Changing a nanobody against a Campylobacterales iron transporter

The target is an iron transporter from Campylobacterales, or possibly one domain of it.

Target sequence: MVTLADLKAGESVKIINVKADKDLKQRLGSFGVRKNSIVKVVNHSIAKSTIEIEVATTKIALRAQEAKEIEVEAL

Starting nanobody, numbered sequentially along the chain: EVQLVESGGGLVQTGGSLRLSCTASGSISNVKFMGWYRQVPGTQYELVAGIFRRGRLFYEDSVKGRFTISRDNAKNTLYLQMNSLKPEDTGMYYCAGDFPGLPSISWGQGTQVTVSS

Predicted complex (target, then binder):
């Protein structure tokens, strides 16, 4: 299963499932991170264990642990 | 940078049709993704229809059968044919594209679609 945490900067994908707990899932949804959203990885910092993504007009940072709960597929 | 310019929005009655156009300042032949988003008042941007690499299409459930996305690579233009329009389709429609070599997704400035009852 490919997750958002597996991607490198410059890659774009479609979200197929957000397995996060209810509170995180609702917060991600409020930023547009939900099934069928297109996201682009802007930066992936291994040292900080963070992934910055662009969703619509918004850039957000996720922890790698959070990104592992977001299943994606190639465009 | 690639600039995107939308046109074709307007006021239309329920049941009517509109055709949106989005012209890119550069080639769209190798885009990773191009699509139409809409922002309905009180909501976030929503992907309405998209064309992915190798011609794979996406439509939001609420527009399937009514909207058709297409493109003309020679004109660097993306289209959205919107038929059987409903008041709930009212919103600002944006063209967006993920062009190779650019750090961010490119966005147009939007075209207003208003569907009256």
């Amino acid at each position: 299963m490919v997750t958002l945490a597996d991607l490198k900067a410059g890659e774009s994908v479609k979200i197929i499932n957000v397995k996060a707990d209810k509170d995180l899932k609702q917060r991600l949804g409020s930023f547009g991170v939900r099934k069928n959203s297109i996201v682009k990885v802007v930066n992936h910092s291994i040292a900080k264990s963070t992934i910055e993504i662009e969703v619509a007009t918004t850039k957000i940072a996720l922890r790698a642990q959070e990104a592992k709960e977001i299943e994606v597929e190639a465009l | 940078e690639v600039q995107l310019v939308e046109s074709g929005g307007g006021l239309v009655q329920t049941g009517g049709s509109l055709r949106l156009s989005c012209t890119a300042s550069g080639s769209i032949s190798n885009v990773k993704f191009m699509g139409w988003y809409r922002q309905v008042p009180g909501t976030q941007y929503e992907l309405v229809a998209g064309i992915f690499r190798r011609g794979r299409l996406f439509y939001e459930d609420s527009v399937k059968g009514r909207f058709t996305i297409s493109r003309d690579n020679a004109k660097n233009t993306l289209y959205l044919q919107m038929n059987s329009l409903k008041p709930e389709d009212t919103g600002m429609y944006y063209c967006a594209g993920d062009f190779p070599g650019l750090p961010s997704i490119s966005w147009g400035q939007g075209t207003q679609v208003t569907v009256s009852s």

Every structure here is computed, and every binding outcome is inferred from those predictions rather than measured.

Problem: Is predicted complex formation favoured or disfavoured by F99G in the binder's CDR3?

Solution: Disfavoured. Neither the starting design nor this variant can be placed reliably on the target, so no contact explains the cost of removing the ring.

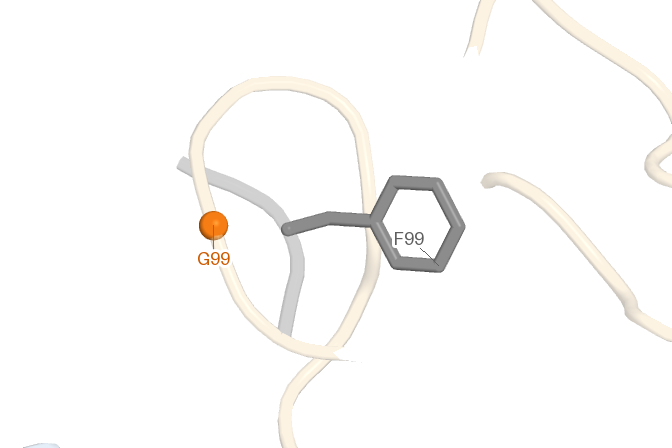
F99G, with the old binder laid onto the new pose, the old side chain gray and the new orange; target residues, blue elsewhere, are too distant to draw. In every panel, a dashed line is a polar contact in that particular model; only those that persist from model to model count as bonds in the text.

Problem: Only variants that improve predicted binding are kept. Does R56E with F58W, both in CDR2, qualify?

Solution: It doesn't; predicted binding goes down. The pair reverses a charge and enlarges a ring, but the binder's position remains too uncertain to show which matters.

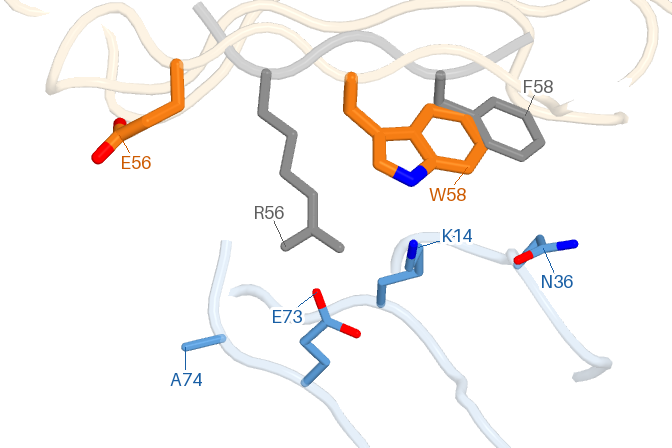
F58W and R56E with target K14, N36, E73 and A74.

Problem: If the starting design acquires F58N, which way would modelled binding move?

Solution: Downward, most likely. A small amide replaces the CDR2 ring, and there is still no dependable interface to interpret.

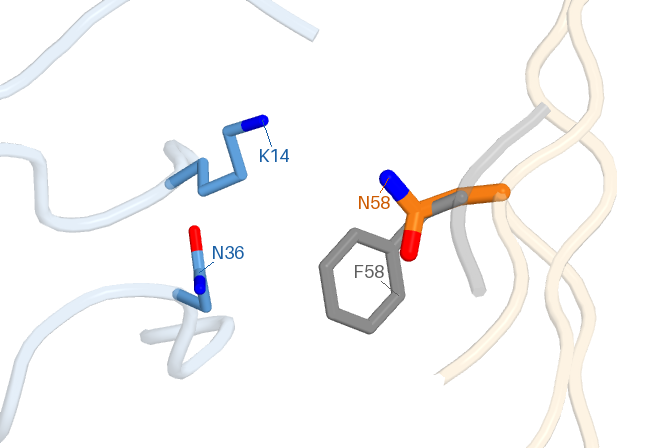
F58N with target K14 and N36.

Problem: Do F52R in CDR2 and D98H in CDR3 together favour complex formation?

Solution: They are predicted to disfavour it. Adding arginine and removing aspartate makes the binder more positive, but without a settled pose the cause is unknown.

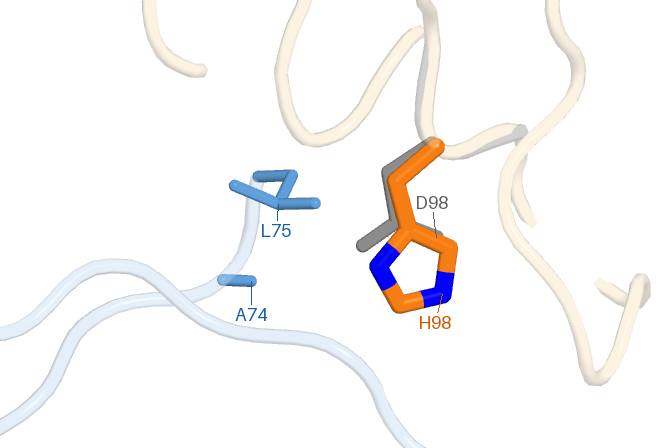
D98H with target A74 and L75, the old binder laid onto the new pose.

Problem: Does F58I in CDR2 qualify as an improvement?

Solution: It doesn't; computed binding falls. A branched hydrophobic side chain also leaves the binder's placement unresolved. The starting design remains the best design so far.

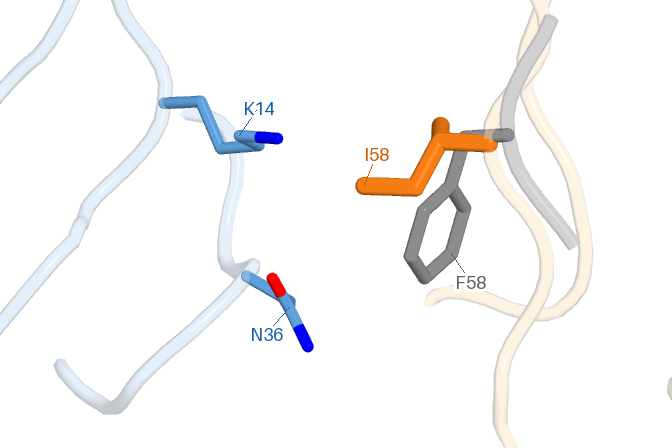
F58I with target K14 and N36.

Problem: Suppose CDR3 acquires I105F. Where would predicted binding go?

Solution: Upward, most likely. The binder now takes a defined position, with F105 lying against target I38, V39, K40 and E54 and making a backbone hydrogen bond to E54. The broad ring plausibly covers this patch, including the carbon stems of its charged residues, better than isoleucine. I105F is carried forward.

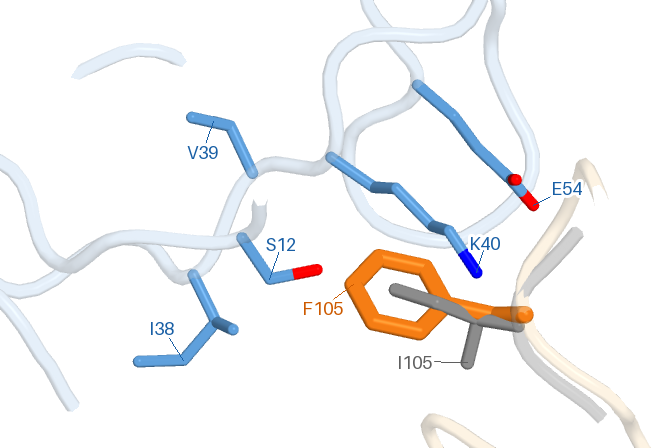
I105F with target S12, I38, V39, K40 and E54.

Problem: Is complex formation favoured or disfavoured by adding F58Q in CDR2 and S104F in CDR3?

Solution: Favoured, in the prediction. Binder F58 has no consistent partner, whereas Q58 hydrogen-bonds to target K14. Position 104 trades a hydrogen bond to target K59 for packing against V42 and K59, and the binder's framework Y37 meets target A56. An amide suits a lysine's tip and a ring suits its stem, so either change may help. Both are kept.

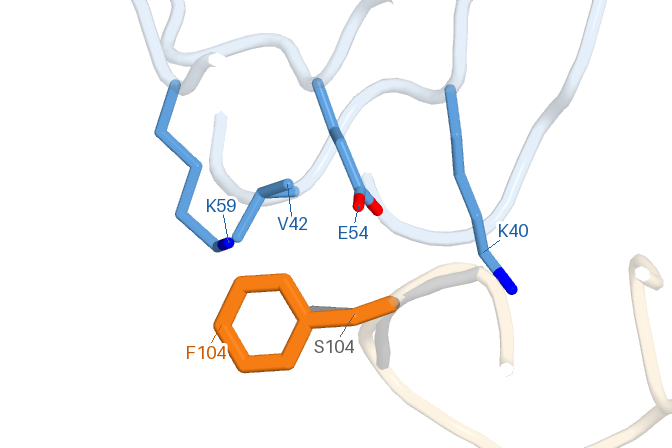
S104F with target K40, V42, E54 and K59.

Problem: Does Q58W with F104D earn a place?

Solution: It doesn't; predicted binding goes down. W58 rests on target N36 and gives up the K14 hydrogen bond. D104 forms a salt bridge with target K59, but leaves V42 and sits near the negatively charged target E54. Repulsion and lost contacts may outweigh the gains, which include binder D98 packing against target K40.

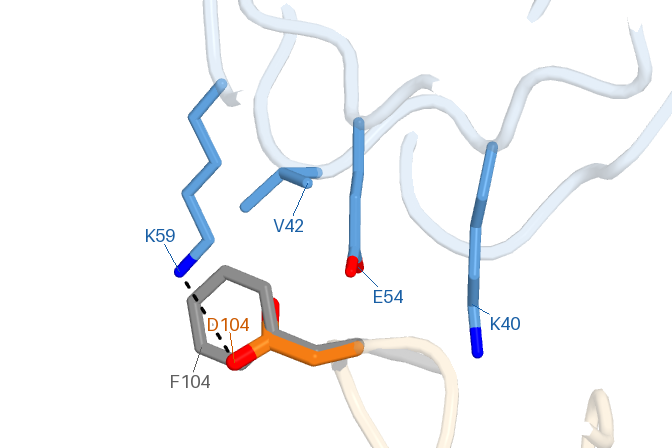
F104D with target K40, V42, E54 and K59.

Problem: If the best design so far acquires F52L and R53A in CDR2, which way would binding move?

Solution: Upward, by a large predicted margin. L52 keeps contact with target L75 but leaves I38. A53 grazes L75, replacing an arginine with no lasting partner. Binder R56 also gains a salt bridge to target E73, so the smaller side chains may let the loop sit better. Their shares cannot be separated, and both are carried forward.

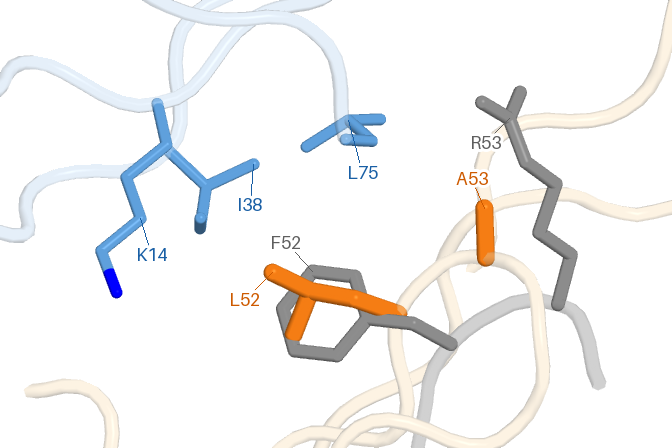
F52L and R53A with target K14, I38 and L75.

Problem: Is modelled complex formation favoured or disfavoured by R56Y with F104M?

Solution: Disfavoured. Y56 loses arginine's salt bridge to target E73 and its hydrogen bonds to the backbone of A74 and L75. M104 retains packing against target V42 and K59 and adds E54, which makes the missing arginine the likelier cause.

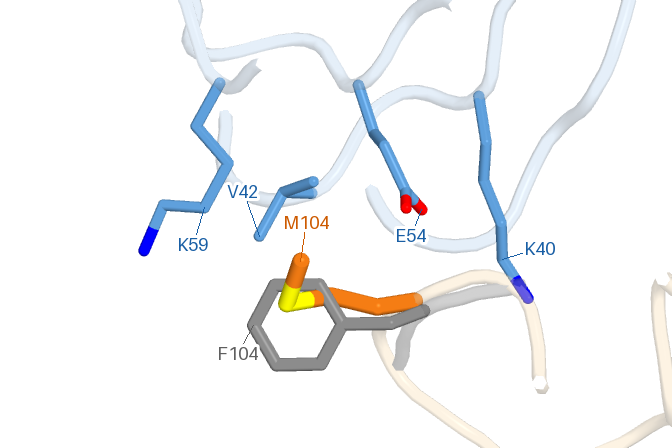
F104M with target K40, V42, E54 and K59.

Problem: Does the CDR3 pair D98Y and F104L qualify for keeping?

Solution: It doesn't; predicted binding drops sharply. Beforehand, D98 hydrogen-bonds to target S12 and forms a salt bridge with K40, while F104 covers V42 and K59. Afterward, the binder has no reliable placement. A bulky, neutral tyrosine may fit that polar site poorly, though F104L may contribute.

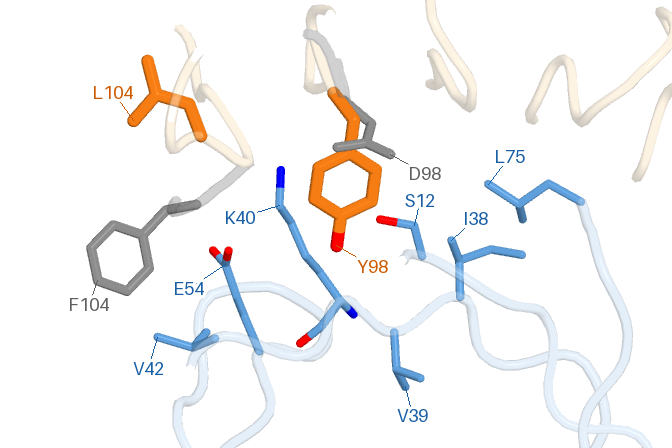
D98Y and F104L laid onto the earlier design's pose, with target residues including S12, K40, V42 and E54.

Problem: With D98V alone, where would computed binding go?

Solution: Steeply downward. Valine only brushes target S12 and K40, making neither the hydrogen bond nor the salt bridge. New packing of binder F104 on target E54 and binder F105 on target I38 does not compensate. This change isolates position 98 and suggests that its carboxylate is an anchor.

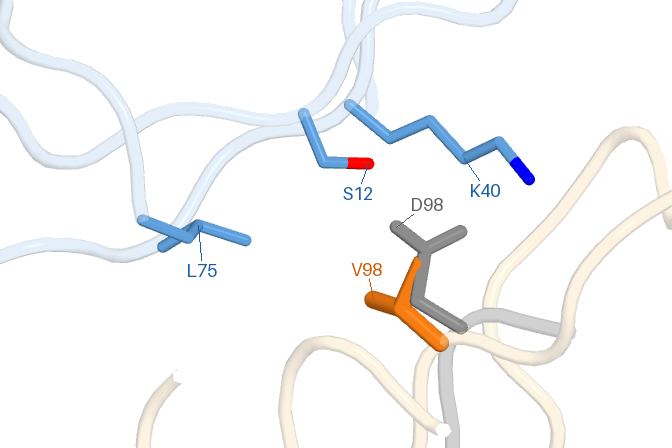
D98V with target S12, K40 and L75.

Problem: Do K32L in CDR1 and F105H in CDR3 favour complex formation?

Solution: They are predicted to disfavour it strongly. L32 skims target L75, where K32 has no stable contact. H105 keeps the K40 and E54 contacts and hydrogen-bonds to target S12, but loses V39. Binder W107 also loses its hydrogen bond to target E54, although binder A53 and F104 gain packing on L75 and E54, respectively. The more polar ring may suit this patch less well, but K32L could share the blame.

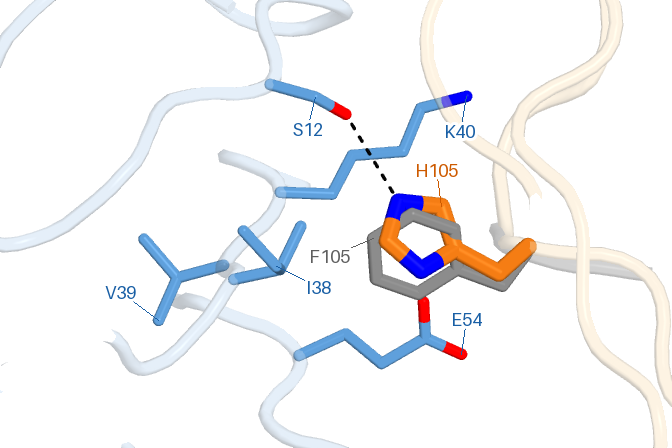
F105H with target S12, I38, V39, K40 and E54.

Problem: Does L52V with R56Q in CDR2 count as an improvement?

Solution: It doesn't; modelled binding is much weaker. V52 still meets target L75, but Q56 loses the links to E73, A74 and L75 and scarcely reaches K14. Binder Q58 loses its K14 hydrogen bond too. In return, binder R54 bonds to the target's A74 backbone and binder F105 reaches I38. Losing arginine again looks costly, though it is not tested alone.

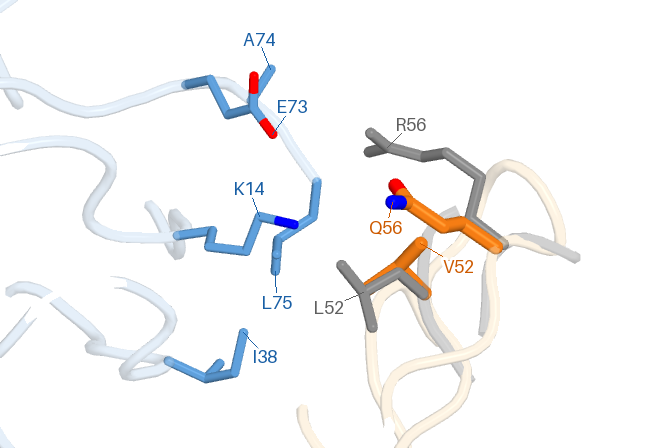
R56Q and L52V with target K14, I38, E73, A74 and L75.

Problem: Suppose the best design so far acquires A53F in CDR2 and P103Y in CDR3. Which way would predicted binding move?

Solution: Downward, most likely. F53 turns a glancing contact with target L75 into packing. Y103 lies against target A9 and G10, whereas proline lightly touches K40 and V42, and binder F105 adds target I38. The contacts do not explain the decline.

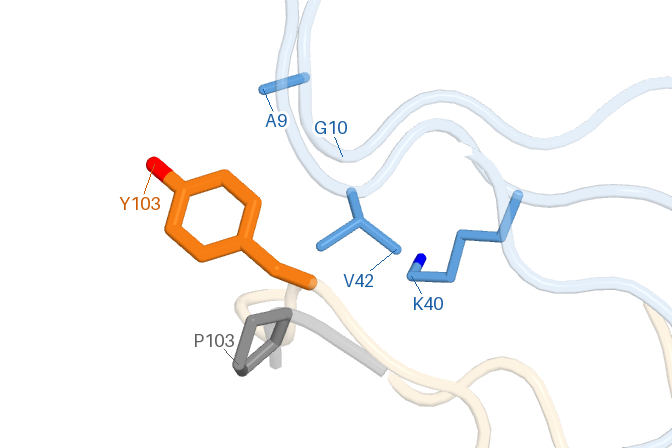
P103Y with target A9, G10, K40 and V42.

Problem: Is complex formation favoured or disfavoured by F33L in CDR1 with L102W in CDR3?

Solution: Strongly disfavoured, by prediction. Position 33 still lies against target I38, and position 102 keeps its backbone hydrogen bond to target K40. These unchanged contacts leave the loss unexplained, and neither change can be singled out.

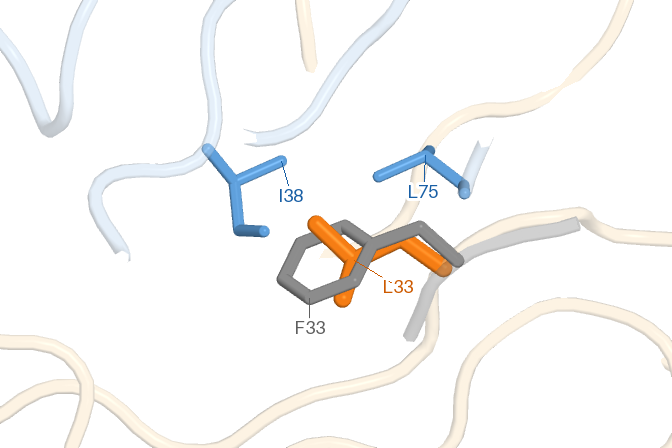
F33L with target I38 and L75.

The best design overall carries F52L, R53A, F58Q, S104F and I105F. It is predicted to bind far better than the start, with moderate confidence in its interface.

Final sequence: EVQLVESGGGLVQTGGSLRLSCTASGSISNVKFMGWYRQVPGTQYELVAGILARGRLQYEDSVKGRFTISRDNAKNTLYLQMNSLKPEDTGMYYCAGDFPGLPFFSWGQGTQVTVSS

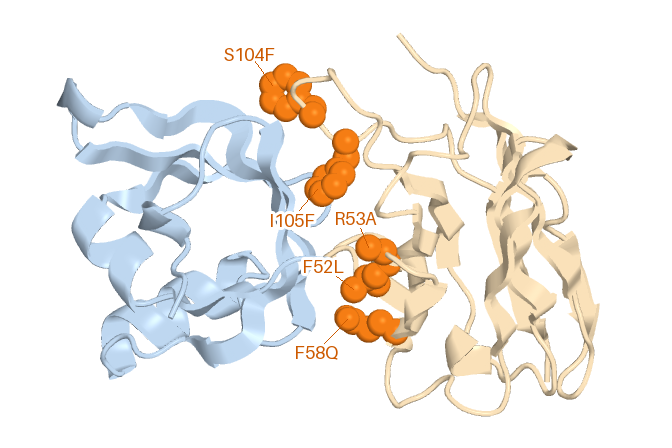
The whole final complex, with the target pale blue, the binder pale orange and side chains that differ from the start as orange spheres.

Against this target, the predictions favour a CDR3 that combines aromatic packing on the strands with a well-placed acid. The clearest evidence, from single changes, supports binder F105 against target V39, K40 and E54, and binder D98 paired with target S12 and K40. Paired changes also support phenylalanine at 104, over target V42 and K59.

In CDR2, also on paired evidence, they favour arginine at 56 for target E73 and the nearby backbone, glutamine at 58 for target K14, and leucine and alanine at 52 and 53 beside target L75. Binder F33 covers target I38, and the L102 backbone holds target K40. The framework completes the modelled interface, with binder Y37, Y45 and W107 around target A56 and T57, W107 bonded to target E54, and Q44 bonded to target S30 and R34.

The predictions argue against removing the charge at binder position 98 or 56, making the ring at 105 more polar, or placing an acid at 104 near target E54. They also caution against adding bulk just to gain contact, since rings at 53 and 103 together add packing yet lower predicted binding.